# A nanobody interface with the UPF0102 protein SE15_06040

Target, UPF0102 protein SE15_06040 from Anaerolineae (possibly one domain of it): MKNYNHSLGSWGERLAAAYLAERGFEILERNFYTPYGELDLVIRRANEMVFVEVKTRSSEMFGWPELALTPKKRAHLLNAALYYLEQHPEFEGDWRIDVIAIRRVIGKKSPELLWIENVLA

Starting nanobody: QVQLVESGGGLVQPGGSLRLSCAASRSISDFIYIGWYRQAPGKERESVASHKYLASATYADSVKGRFTISRDNAKNTVYLQMNSLKPEDTAVYYCTTVYRETRRTSWGQGTQVTVSS

All structures and binding outcomes here are computed predictions rather than laboratory measurements. Residues are numbered sequentially along each chain, not by an antibody scheme.

The site has a helical face and a neighboring strand. On the helical face, target E86 forms a salt bridge with binder K52 and hydrogen bonds with binder Y33 and S50, while target L78 and L82 offer nonpolar surface. On the strand, target D94 and W95 meet the binder's CDR3. Each trial modifies the running best, initially the starting nanobody, and is compared with it.

## The CDRs against the helical face and strand

In trial 1, T58I/R103H is expected to reduce affinity. Binder R103 packs against target W95, hydrogen-bonds to it through its own backbone, and also bonds to target N118, whereas binder T58 only grazes target Y36. Histidine may lack arginine's reach, but the variant cannot be placed reliably on the target.

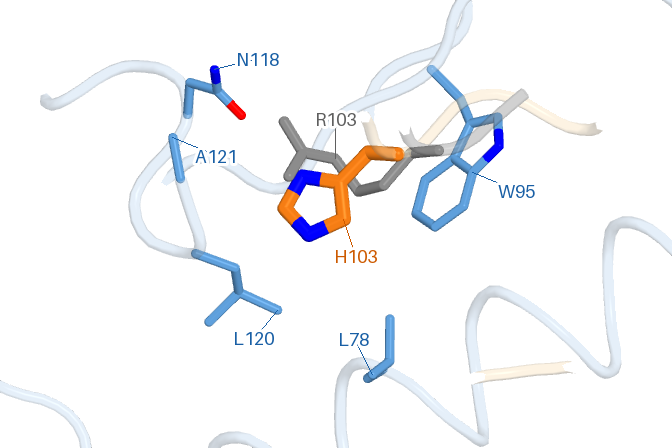
R103H near target W95 and N118, with the old side chain gray, the new one orange and target residues blue. Only one of the repeated predictions is pictured each time, with dashes for its possible hydrogen bonds; some don't hold up in repeat predictions, and the text doesn't count them.

Trial 2 makes I32T/Y53L, and expected affinity falls sharply. Binder I32 lies against target L78 and W95, and binder Y53 against target A75 and L78. No dependable binding geometry emerges, though adding a polar group and removing a ring plausibly leave this nonpolar patch poorly covered.

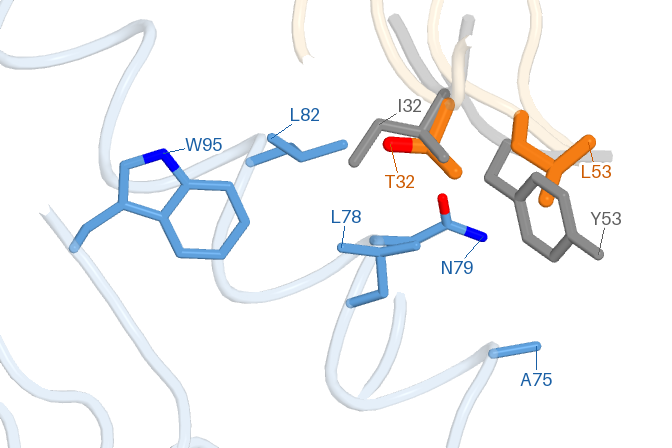
I32T/Y53L beside target A75, L78, L82 and W95.

With K52Y/V98L, trial 3 is expected to reduce affinity greatly. Binder K52 runs past target Y36, N79, L82 and Y83 and pairs with target E86, while binder V98 makes only glancing contact. The new contacts are uncertain, but tyrosine cannot supply the positive charge, which makes position 52 the likelier cause.

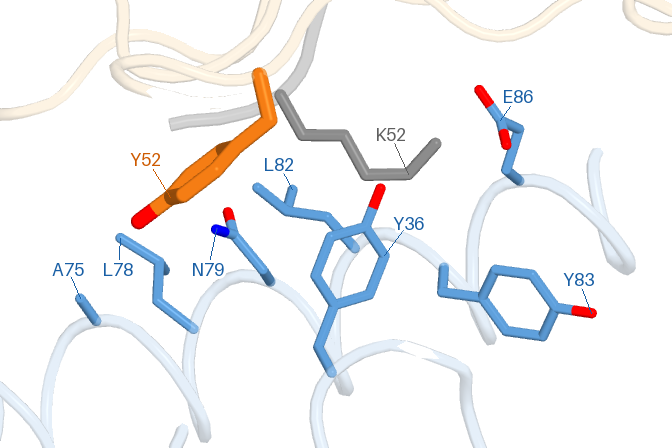
K52Y, overlaid on the earlier pose, among target Y36, L82, Y83 and E86.

Trial 4, I32V/Y53G, brings a large expected reduction in affinity. Both substitutions remove bulk next to target L78, and glycine may loosen the backbone that hydrogen-bonds to target N79. This is inferred from the old contacts, since the variant has no trustworthy placement.

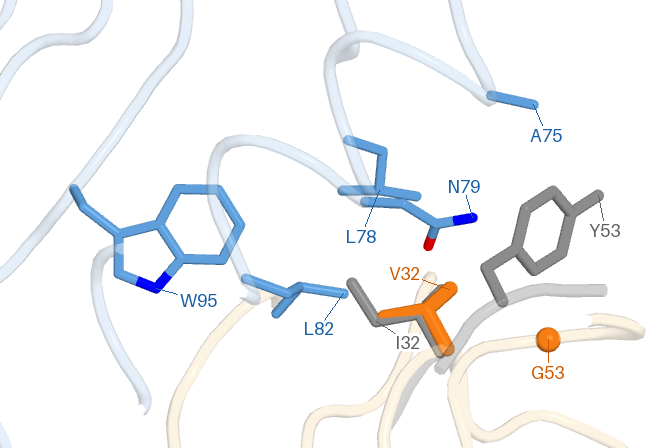
I32V/Y53G on the earlier pose, with target A75, L78, N79 and W95.

Y33L/K52N, in trial 5, is expected to reduce affinity substantially. Binder Y33 packs against target L82 and E86, and leucine lacks its hydroxyl, just as asparagine lacks lysine's charge and length. The complex is unresolved, but target E86 probably loses both as polar partners.

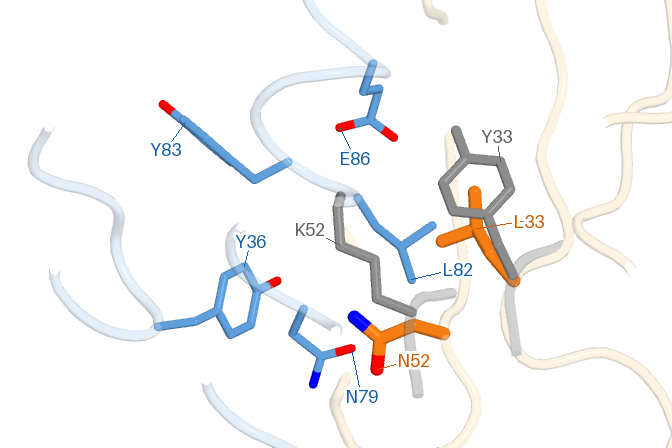
Y33L/K52N superimposed on the earlier pose, near target Y36, L82, Y83 and E86.

Trial 6 introduces Y53T/R103W, and expected affinity drops steeply. Threonine offers less surface to target A75 and L78, and tryptophan puts a rigid ring where flexible arginine meets target W95 and N118. Either could be responsible, and there is no reliable model of the new interface.

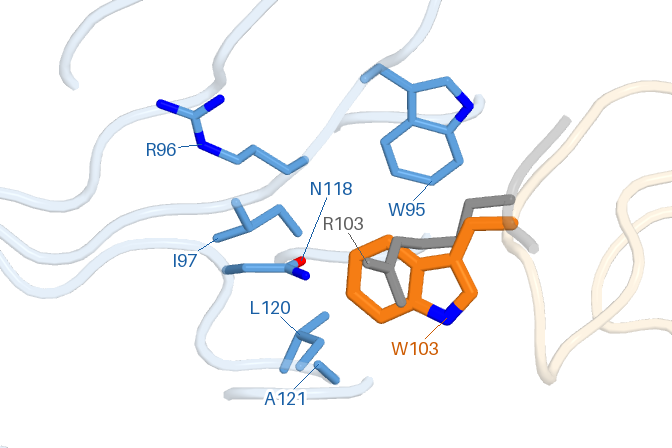
R103W on the earlier pose, beside target W95, R96, I97 and N118.

For K52H/R103K in trial 7, a large reduction in affinity is expected. Lysine preserves the charge at binder position 103, but histidine at 52 is short and mostly neutral. Loss of the salt bridge to target E86 is a reasonable guess, although the variant's placement is doubtful.

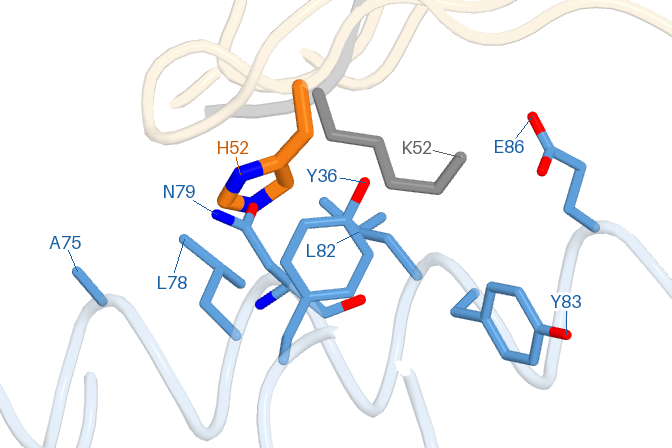
K52H laid over the earlier pose, with target Y36, L82, Y83 and E86.

Trial 8, Y33F/Y53W, is expected to reduce affinity. Both positions stay aromatic, but phenylalanine has no hydroxyl for target E86, and tryptophan needs more room beside target A75 and L78. With the new contacts unclear, the two effects cannot be separated. The starting nanobody is still the running best.

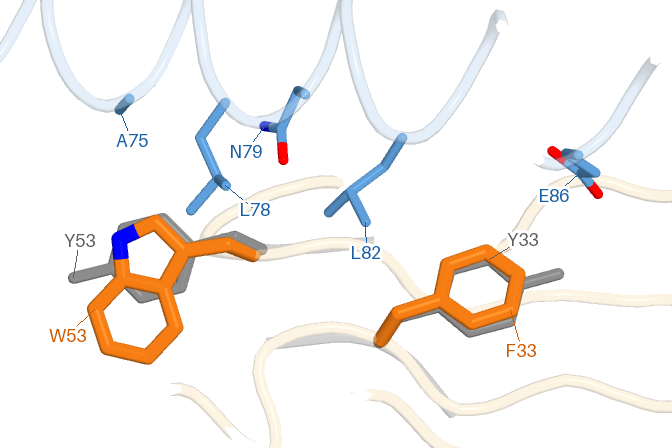
Y33F/Y53W facing target A75, L78, L82 and E86.

Trial 9, I32L/R103S, is expected to enhance affinity. Binder L32 keeps the contact with target L78 but not with W95. Binder S103 gives up arginine's packing on target W95 and its bond to target N118, and makes a backbone-to-backbone hydrogen bond with W95. These contacts do not readily explain the gain, but they suggest that arginine's side chain is dispensable here. Both substitutions enter the running best.

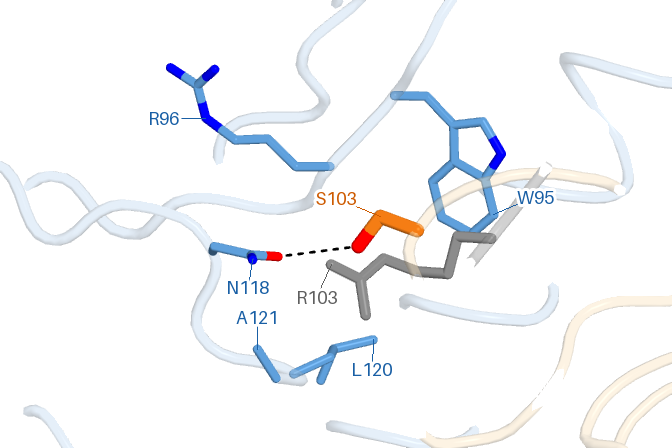
R103S next to target W95, R96 and N118.

## The surface around target L82 and W95

In trial 10, L54S/V98Y is expected to reduce affinity sharply. Binder L54 has no persistent target contact, while binder V98 now rests against target W95. Tyrosine may be too large for that space, though the variant gives no dependable geometry and an indirect effect of L54S remains possible.

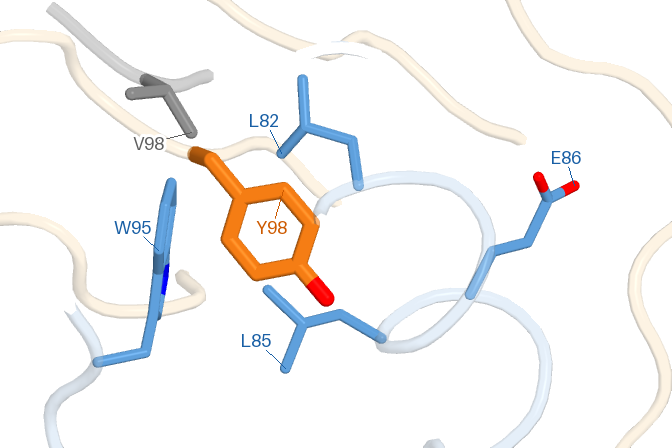
V98Y among target L82, L85, E86 and W95.

Trial 11 makes L32M/Y33W, with much lower affinity expected. Methionine is a more flexible partner for target L78, and tryptophan is unlikely to reproduce tyrosine's fit against target L82 and E86. Where the new side chains settle is uncertain.

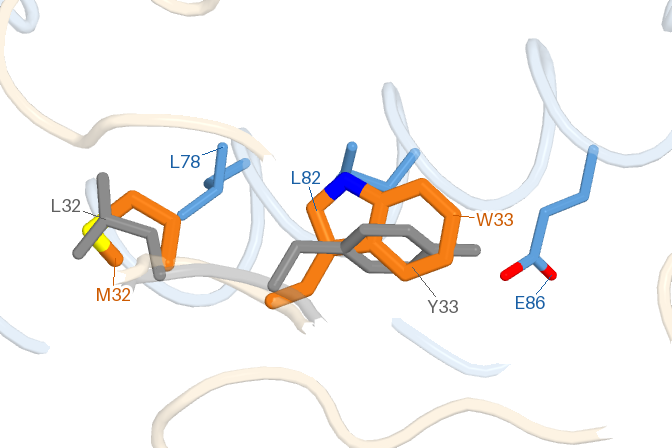
L32M/Y33W overlaid on the earlier pose, with target L78, L82 and E86.

Trial 12 makes S103K/T105R, which is expected to enhance affinity greatly. Binder K103 retains a backbone hydrogen bond to target W95 and adds packing against it. Binder T105 only brushes W95, whereas R105 hydrogen-bonds to the backbone of target L85. Long side chains plausibly help at both places, laying methylene groups on a ring and carrying a donor to a backbone carbonyl, but neither substitution is isolated.

Elsewhere, binder S47 gains a hydrogen bond to target E86, and binder Y37 gains one to that residue's backbone. Binder V98 shifts from target W95 to L82, and binder K52 stops packing against target N79. The running best now carries I32L/R103K/T105R relative to the start.

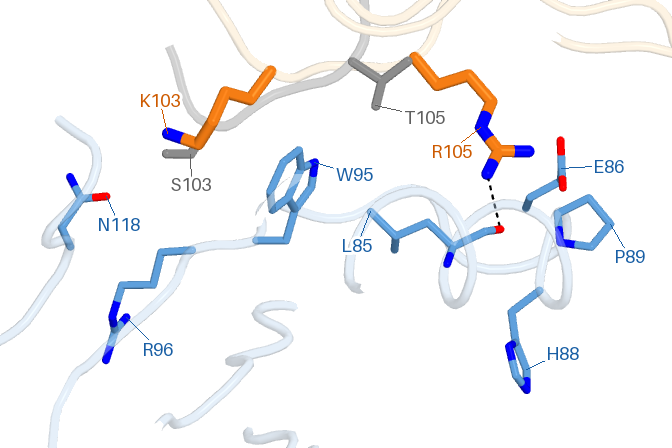
S103K/T105R with target L85, E86, H88, P89 and W95.

## Target E86 and the flanking contacts

K52H/A55V, in trial 13, is expected to reduce affinity greatly. Binder H52 keeps lysine's packing against target Y36, L82 and Y83, and binder V55 turns alanine's light touch on target Y36 and N79 into packing. However, the salt bridge to target E86 becomes a hydrogen bond, and binder Y33 loses both its bond to E86 and its packing on target L82. Extra packing apparently cannot make up for disturbing this polar cluster.

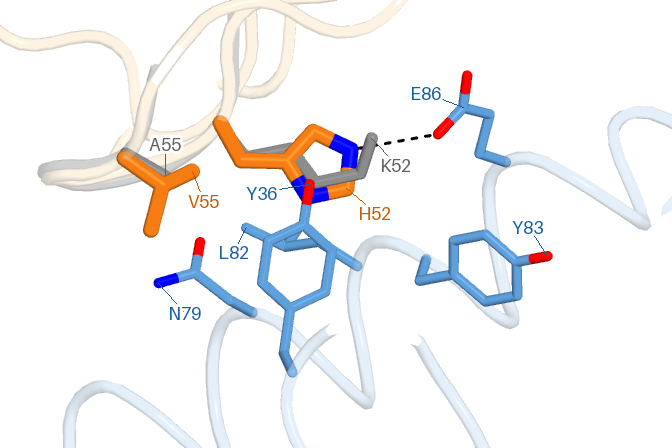
K52H/A55V against target Y36, N79, L82, Y83 and E86.

Trial 14 introduces Y33L/R105K, and expected affinity falls steeply. Binder L33 still covers target L82 but no longer engages target E86. Binder K105 bonds to the backbones of target L85 and H88 and packs on L85, while binder L32 and Y37 also gain packing. Since the visible losses are at position 33, the missing tyrosine is the likelier cause.

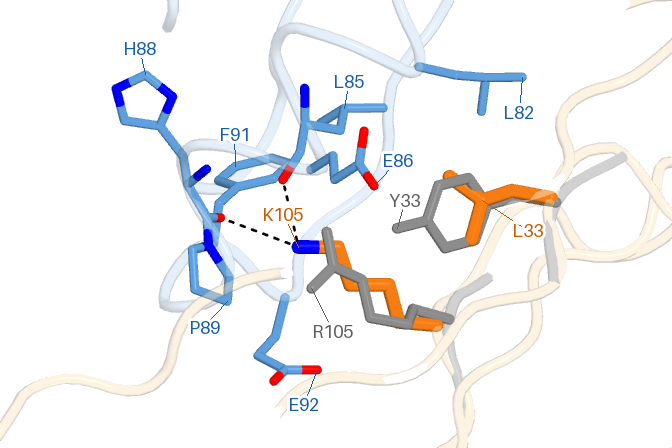
Y33L/R105K near target L82, L85, E86 and H88.

For trial 15, Y53F/R105S, a large reduction in affinity is expected. Binder F53 preserves the packing on target L78 and the backbone bond to target N79, and adds contact with target A75. Binder S105 has no lasting target contact, and binder W107 loses its packing against target P89. This points to serine being too short to secure the edge near target L85.

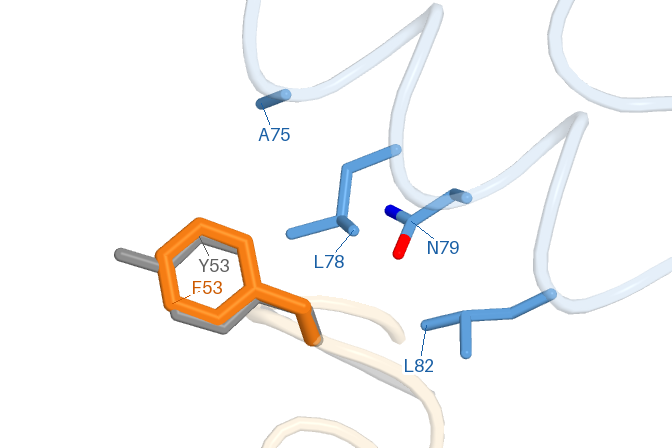
Y53F beside target A75, L78, N79 and L82.

In trial 16, L32I/R104K is expected to leave affinity about the same. Binder I32 touches target L82 and W95 as well as L78, and binder K104 keeps arginine's salt bridge with target D94. Both substitutions conserve the chemistry, and the added packing brings no evident benefit. Neither is carried forward.

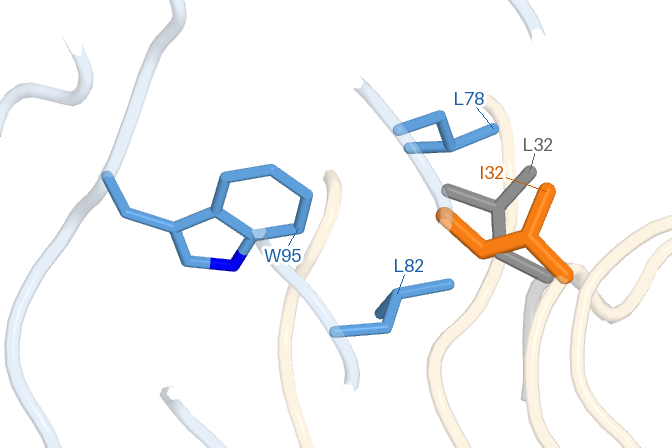
L32I with target L78, L82 and W95.

Trial 17, Y33M/R105I, is expected to reduce affinity substantially. Binder M33 lies against target E86 without a hydrogen bond and leaves target L82, while binder I105 merely grazes target L85. New packing by binder Y37, K52 and A55 does not appear to compensate for replacing two hydrogen-bond donors with nonpolar groups.

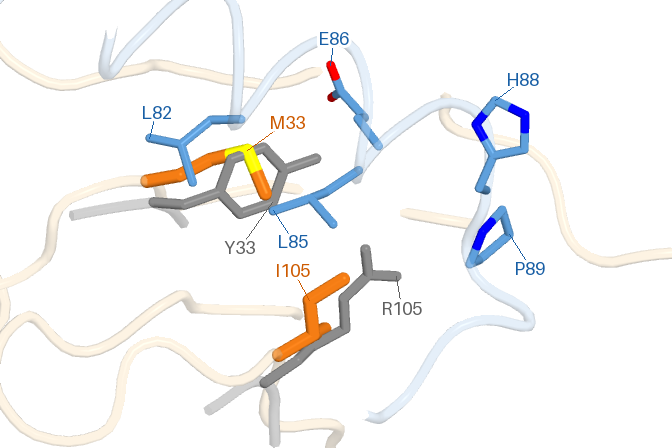
Y33M/R105I facing target L82, L85, E86, H88 and P89.

With K52I/K103R in trial 18, expected affinity drops sharply. Binder R103 keeps the contacts with target W95 and adds a bond to target N118. Binder I52 packs against target Y36, N79, L82 and Y83 but cannot pair with E86. Binder Y33 also loses its bond to target E86 and its packing on target L82, and binder Y53 comes off target L78. Together with trial 13, this suggests that K52 helps hold its neighbors in place.

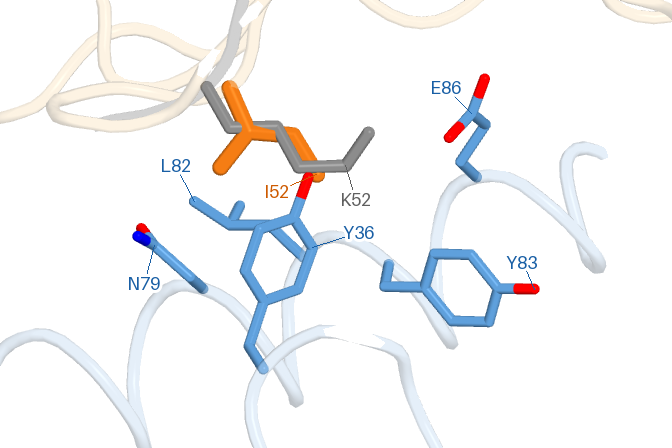
K52I among target Y36, N79, L82, Y83 and E86.

## The interface as a whole

The best design overall comes from trial 12 and carries I32L/R103K/T105R. Its expected affinity is far higher than that of the starting nanobody, and its interface is predicted with moderate confidence.

Final nanobody: QVQLVESGGGLVQPGGSLRLSCAASRSISDFLYIGWYRQAPGKERESVASHKYLASATYADSVKGRFTISRDNAKNTVYLQMNSLKPEDTAVYYCTTVYRETKRRSWGQGTQVTVSS

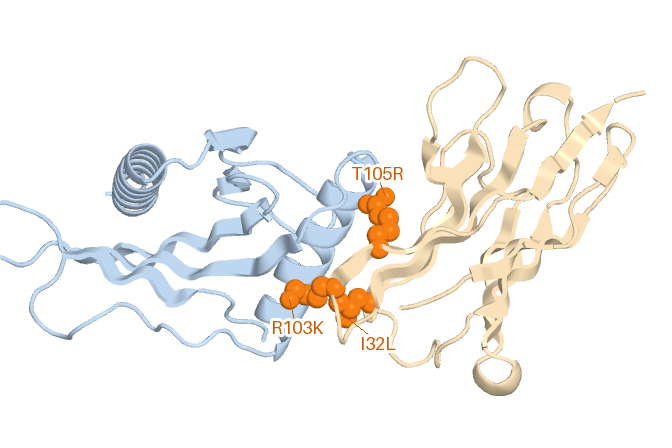
The whole final complex, with the target pale blue, the binder pale orange and side chains that differ from the start as orange spheres.

Because substitutions come in pairs, preferences at single positions are inferences. The predictions favor a polar cluster around target E86, with lysine at binder position 52 for charge and reach, and tyrosine at 33 for a hydroxyl on a ring that also covers target L82. Binder Y37, S47 and S50 add supporting hydrogen bonds. In CDR3, they favor a long donor such as arginine at 105 for the backbone of target L85, together with lysine at 103 against target W95. Either arginine or lysine at 104 can pair with target D94.

Over the target's nonpolar patch at L78 and L82, the favored binder has leucine or isoleucine at 32, tyrosine at 53 and a compact valine at 98. The predictions argue against removing the charge at 52, replacing the tyrosine at 33, or putting a short or nonpolar side chain at 105, and less certainly against shrinking 53 or enlarging 98. Above all, they disfavor trading the polar contacts to target E86 for extra packing.